# Minibinder design against a Chloroflexota Lrp/AsnC family transcriptional regulator

Target sequence: MTVSLDELDLTIIEALQEDGRTPFDKIASQTGASARTISARVSRLIEEGVIDIIAVVNPERVGYPVLAAVFIETEMAKTKAVAETLAKMPEIAFVSLTSGDPEIYASVRAQSNHALATLMTEKLPCIEGIRRSRMLLVLDVVKAASKWSIPKEPPHV

Starting 94-residue binder: GEADFQNLKGFLKMLLDSFDRYITPAQRERIIERGGELIRRFLRRVSVEALADVLYNHASRRAREAYEAGRPLSDDEVDAMVDELGREFAALLQ

Computed backbone of the complex, before any changes:
Amino acid sequence: MTVSLDELDLTIIEALQEDGRTPFDKIASQTGASARTISARVSRLIEEGVIDIIAVVNPERVGYPVLAAVFIETEMAKTKAVAETLAKMPEIAFVSLTSGDPEIYASVRAQSNHALATLMTEKLPCIEGIRRSRMLLVLDVVKAASKWSIPKEPPHV
Amino acid sequence: GEADFQNLKGFLKMLLDSFDRYITPAQRERIIERGGELIRRFLRRVSVEALADVLYNHASRRAREAYEAGRPLSDDEVDAMVDELGREFAALLQ
């Protein structure tokens, strides 16, 4: 269900994406709205699921430096069950279902290279329905998903 | 032990998936064979954790180099890669 956003909503979202702790008084002064109006808008954006205000953890700084991309081929009838099993594993930072081959794309965060080896060679093979797992080394994270922002329409159309 | 050997050999195989565009199937099998011999030899003297670290870091470095070069590896380059892995394993004994 698409939510209708006006210019004030977009300004609030932009400010909070830059710093989730931006004071509402600061946004109010920048926009000419009252702080009470800003607070109500933020509450509605959260309630409607347009935004979440959360901490973004840097895994490397908290002892999870190992990142790998994992691609999983499944038996056709078991793809969803495999994905649900993966989603419960603490090493799995992201799981999506894809059409085609492979059927599952996941990202992994591990505390050590040995922990990654154990996940890939011992834990994953125990999941019923996995036909093959491939692990690709991530050379660089060029843009994190948390950095997506709402595309702006040009000032004139 | 044998469990640790199989863990590290499997890890080596998984790491080589990052090289699919740069090595032939024959080169892949040669790396697995020679890498497996190295793993079995050094596992008697070095922890599984230390060998896993060397395997990952070596593969990551070589994958980045292959990506930057943008071309397949020659047989000589593959042999040199495995020779260097052996030297990095040996350095753990110091």

The site combines a helical stretch of the target (N113 to E122) with a strand and the loop that follows it (R132 to L139). The binder meets it mainly through helices 1 and 3. All structures and binding outcomes here are computational estimates, and none has been measured. Each round mutates the parent sequence, meaning the best design so far.

## Round 1: N7L and S18N

N7L with S18N is predicted to make the binder hold the target more tightly than the starting design does. On helix 1, L7 trades a hydrogen bond to target E122 for packing against H114, A117 and T118. N18 keeps serine's bond to the target's L137 backbone and also reaches the M135 backbone and L136. Added nonpolar contact and backbone bonding plausibly outweigh the loss of binder D20's salt bridge to R134. Both mutations carry forward.

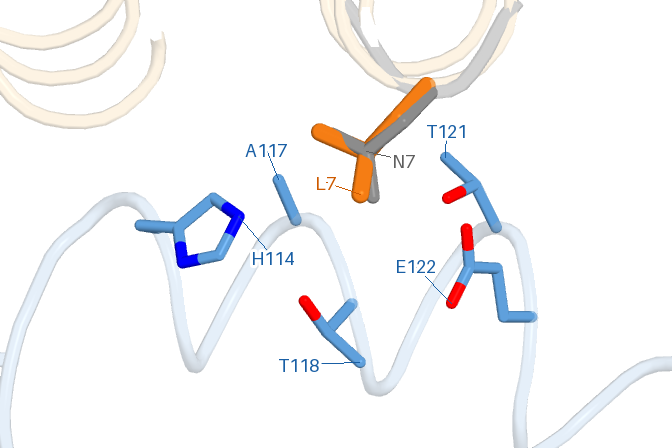
N7L beside target H114, A117, T118 and E122, with the old side chain gray, the new one orange and target residues blue. Throughout, dashed lines are the polar contacts of just the one model drawn; some don't hold up in repeat predictions, and the text doesn't count them.

## Round 2: L15F

With L15F included, the binder is predicted to underperform the parent sequence. Phenylalanine touches target M135 and L137 just as leucine does, but nearby binder N18 loses its hold on L137. The larger ring may disturb this part of helix 1, and L15 stays.

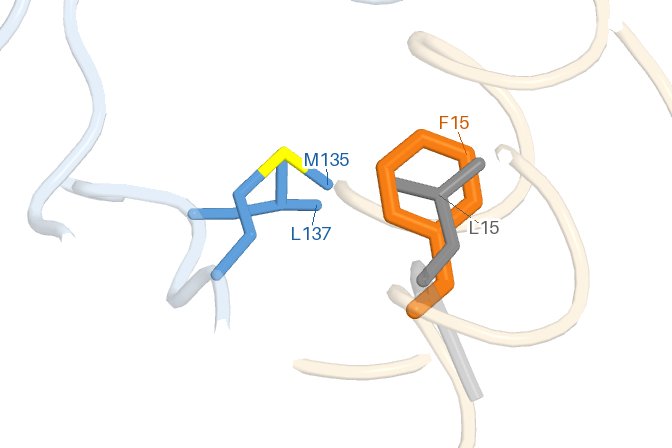
L15F with target M135 and L137.

## Round 3: L7K and D53I

The computed effect of L7K with D53I is strongly unfavorable. No reliable complex emerges, so the new contacts are unknown. The pair puts a charge where leucine packs on the target helix, and removes the helix 3 aspartate that hydrogen-bonds to target N113. Neither is kept.

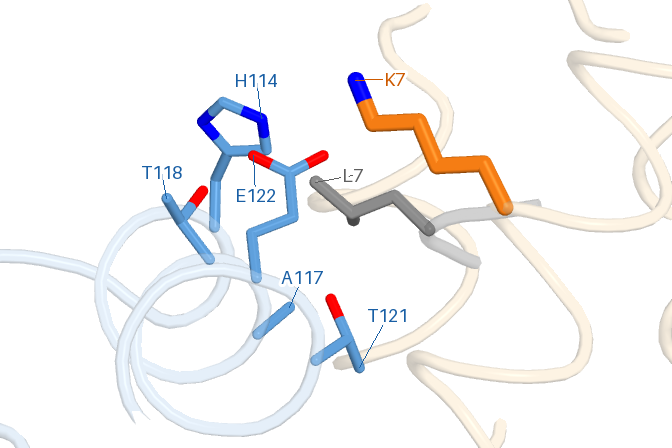
L7K overlaid on the earlier pose, near target H114, A117 and T118.

## Round 4: F11M and D53L

The binder bearing F11M and D53L is expected to stick far less well than the parent sequence. Again the pose is uncertain. Methionine replaces a ring resting on target L116, A117 and M135, while leucine's side chain cannot bond to N113. Either could be responsible, and both are dropped.

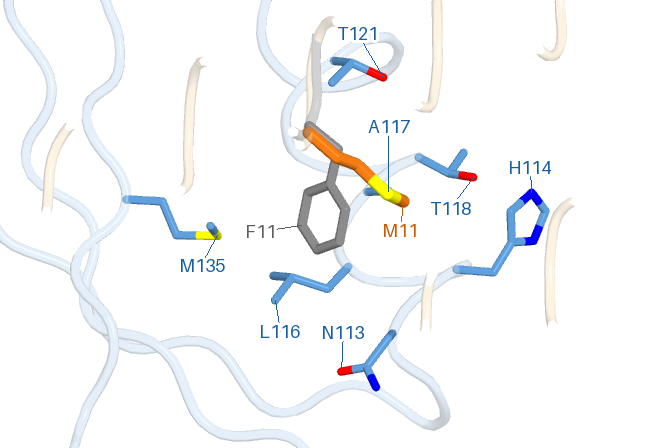
F11M overlaid on the earlier pose, near target L116, A117 and M135.

## Round 5: G10S and D53E

Once G10S and D53E are made, the modelled interaction weakens. S10 rests against target T121, which glycine only grazes. E53 keeps the N113 bond and adds one to its backbone, while binder M14 loses R134. These mostly richer contacts do not explain the decline, and the pair is discarded.

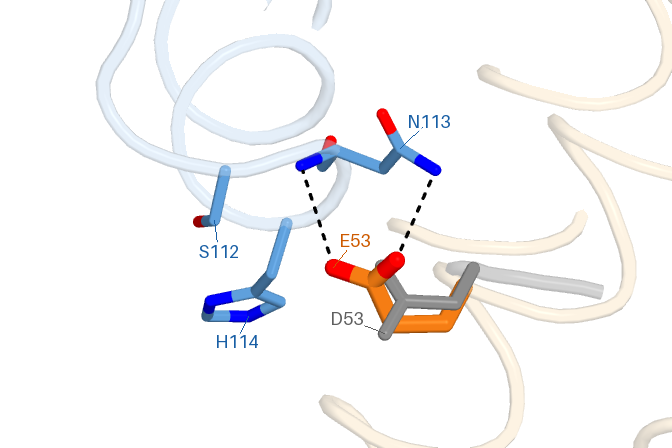
D53E with target S112, N113 and H114.

## Round 6: L15I and A63T

L15I with A63T is expected to leave the binder weaker than the parent sequence. T63 on helix 3 settles against target L139, but I15 loses M135, and binder N18 again lets go of L137. Together with round 2, this suggests that leucine's shape suits position 15. Neither mutation is kept.

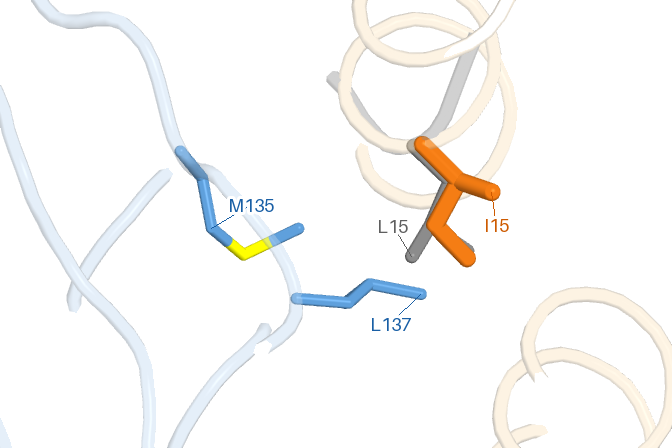
L15I with target M135 and L137.

## Round 7: S60K

With S60K included, the binder is predicted to outbind the parent sequence. Serine on helix 3 hardly reaches the target loop, whereas lysine packs on L139 and hydrogen-bonds to the V138 backbone. Its long, amine-tipped chain seems suited to spanning the gap, and it carries forward.

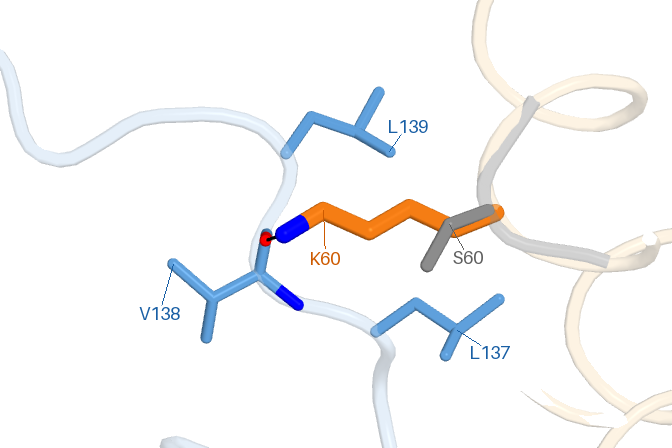
S60K with target L137, V138 and L139.

## Round 8: D53I and K60Y

D53I with K60Y is computed to be highly unfavorable for binding. The pair replaces the side chains bonding to target N113 and V138, and is dropped. As in the earlier rounds with a hydrophobic residue at 53, no dependable pose forms, which casts suspicion on that position without isolating it.

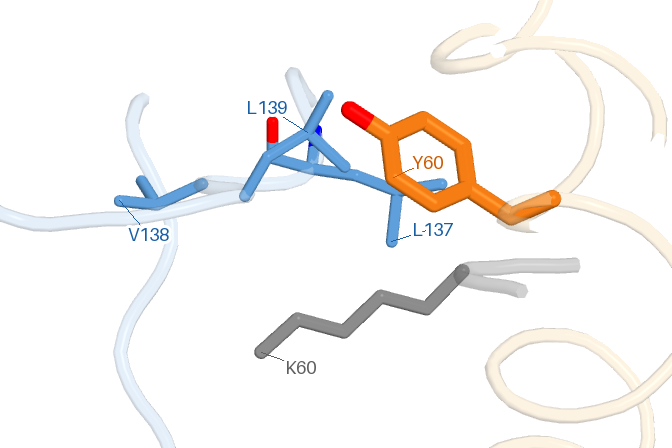
K60Y overlaid on the earlier pose, near target L137, V138 and L139.

## Round 9: N18V and E49D

The binder bearing N18V and E49D is expected to hold the target much more weakly than the parent sequence. Valine still touches target L137 but lacks the amide that bonds to the M135 and L137 backbone. That loss is the likelier cause, since D49 on helix 3 keeps its H114 contact and adds a hydrogen bond. Neither is retained.

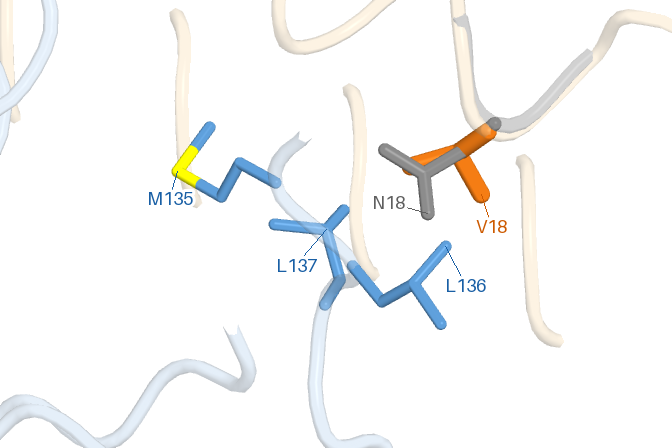
N18V with target M135, L136 and L137.

## Round 10: L7W and E49Q

Once L7W and E49Q are made, the predicted interaction is severely undermined. Q49 touches target H114 as glutamate does. W7 gains bonds to T121 and E122 but leaves T118, while binder F11, V48 and A52 lose L116, H114 and N113, respectively. The bulky indole may unseat its neighbors, and the parent sequence stands.

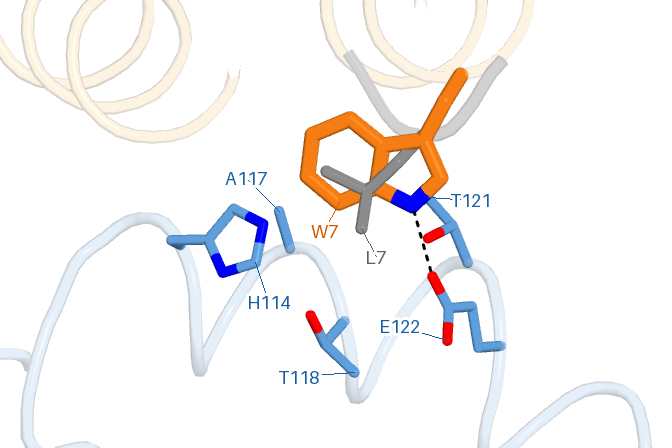
L7W with target H114, A117, T118, T121 and E122.

## Round 11: L7K and Y56Q

L7K with Y56Q gives a lower predicted affinity than the parent sequence. K7 swaps packing on target H114 and T118 for hydrogen bonds and forms a salt bridge with E122. On helix 3, Q56 loses tyrosine's L116 contact and its bond to the L67 backbone. The new polar contacts may not repay the cost of shedding water, and both mutations are dropped.

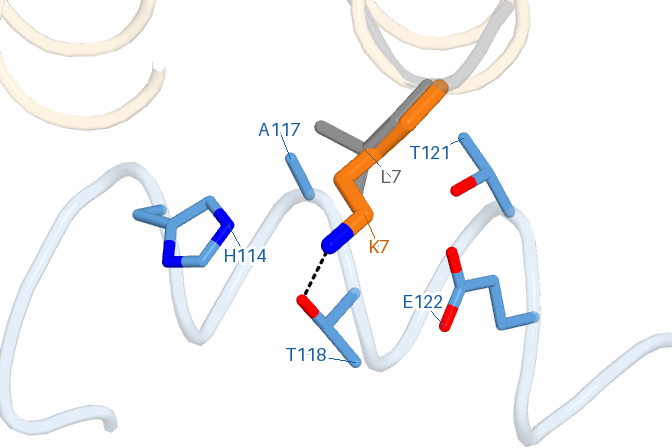
L7K with target H114, A117, T118 and E122.

## Round 12: F11V and K60F

With F11V and K60F included, the binder is predicted to fall far behind the parent sequence. The small valine keeps only target A117, losing L116 and M135, and binder L7 slips off H114 and T118. F60 touches L139 but cannot bond to V138. An underfilled hydrophobic patch probably contributes, and neither is kept.

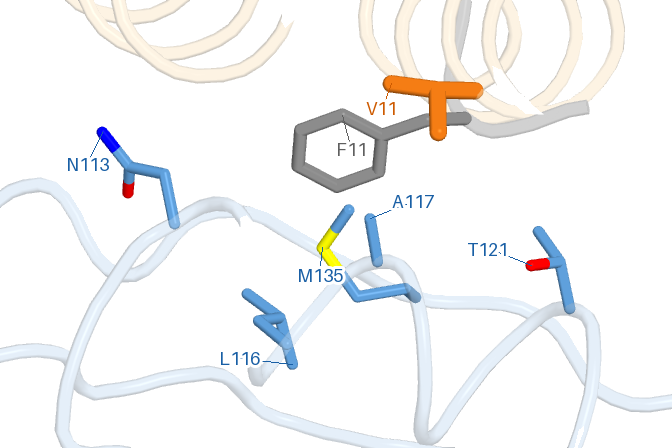
F11V with target L116, A117 and M135.

## Round 13: E49P and D53E

The computed effect of E49P with D53E is unfavorable. P49 still touches target H114 and E53 still bonds to N113, but binder L7 shifts from A117 and T118 toward E122. Proline or the longer acid may alter how the helices sit. The parent sequence is unchanged.

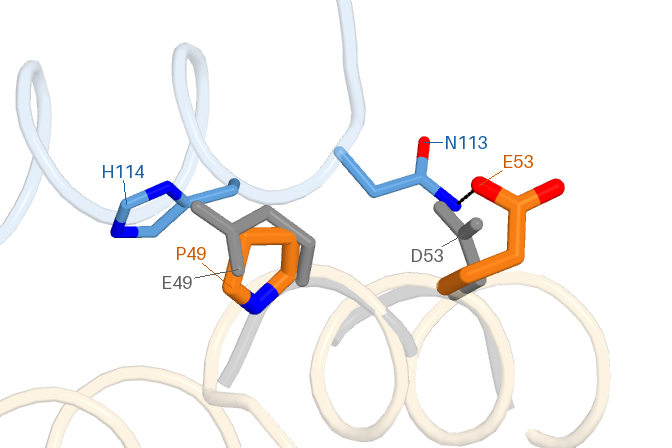
D53E and E49P with target N113 and H114.

## Round 14: M14H and Y67K

The binder bearing M14H and Y67K is expected to stick better than the parent sequence. On helix 1, H14 gives up target S133, keeps M120 and M135, and hydrogen-bonds to the M120 backbone. K67 only brushes L139, replacing a tyrosine with no consistent contact. Binder Y56 loses its L67 bond, and R64 its packing on L139. Histidine's combination of packing and bonding may explain the gain, though it is not tested alone. Both carry forward.

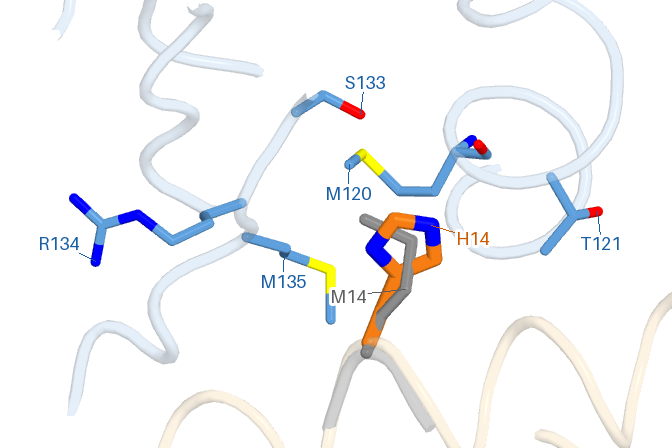
M14H with target M120, S133 and M135.

## Round 15: Y56V

Once Y56V is made, the modelled interaction stays about as strong as in the parent sequence. Valine loses target L116 but keeps N113 and L137. Binder N18 stops packing on L137, while K60, R64 and K67 gain contacts with the target loop, perhaps compensating. The ring appears dispensable here, but with no gain, Y56 stays.

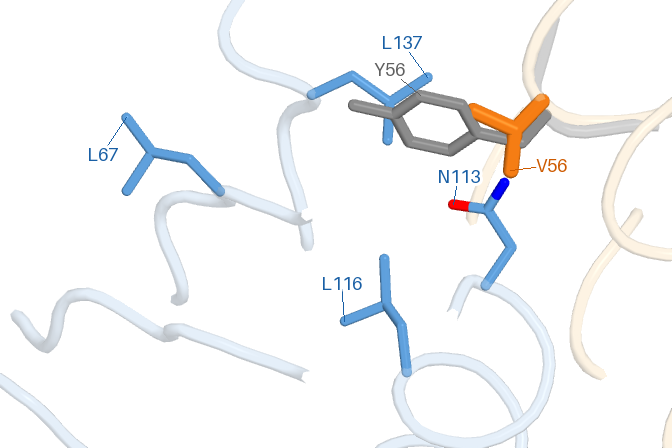
Y56V with target L67, N113, L116 and L137.

## The best design

The round 14 design is best overall, carrying N7L, M14H, S18N, S60K and Y67K. It has a confidently modelled interface and is predicted to bind far better than the start.

Final sequence: GEADFQLLKGFLKHLLDNFDRYITPAQRERIIERGGELIRRFLRRVSVEALADVLYNHAKRRAREAKEAGRPLSDDEVDAMVDELGREFAALLQ

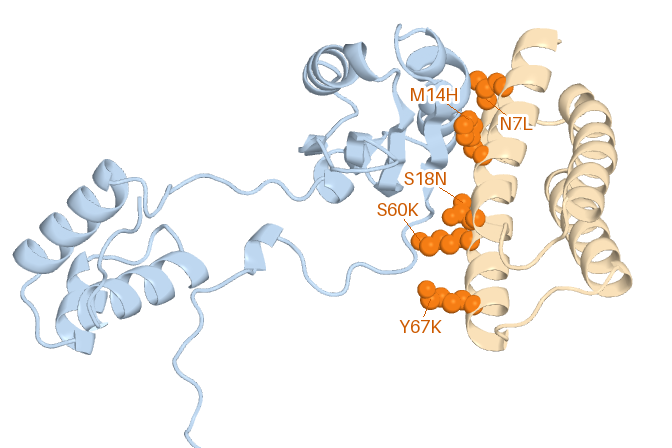
The final complex, with the target pale blue, the binder pale orange and side chains that differ from the start as orange spheres.

## What the target wants

On binder helix 1, the predictions favor well-fitted hydrophobic residues: L7 against target H114, A117 and T118, F11 against L116, A117 and M135, and L15 against M135 and L137. They also favor polar side chains that reach the target backbone, namely H14 at M120 and N18 at M135 and L137.

On helix 3, they favor the short acid D53 beside target N113 and the long K60 at L139, although lysine's V138 bond is absent from the final model. Binder V48, E49 and A52 cover H114, R64 bonds to the L139 backbone, and position 56 accepts tyrosine or valine.

The predictions argue against lysine or tryptophan at 7, smaller residues at 11, phenylalanine or isoleucine at 15, valine at 18, aromatics at 60, and glutamate or especially hydrophobic residues at 53. Apart from L15F, these warnings come from paired mutations, so individual blame remains uncertain.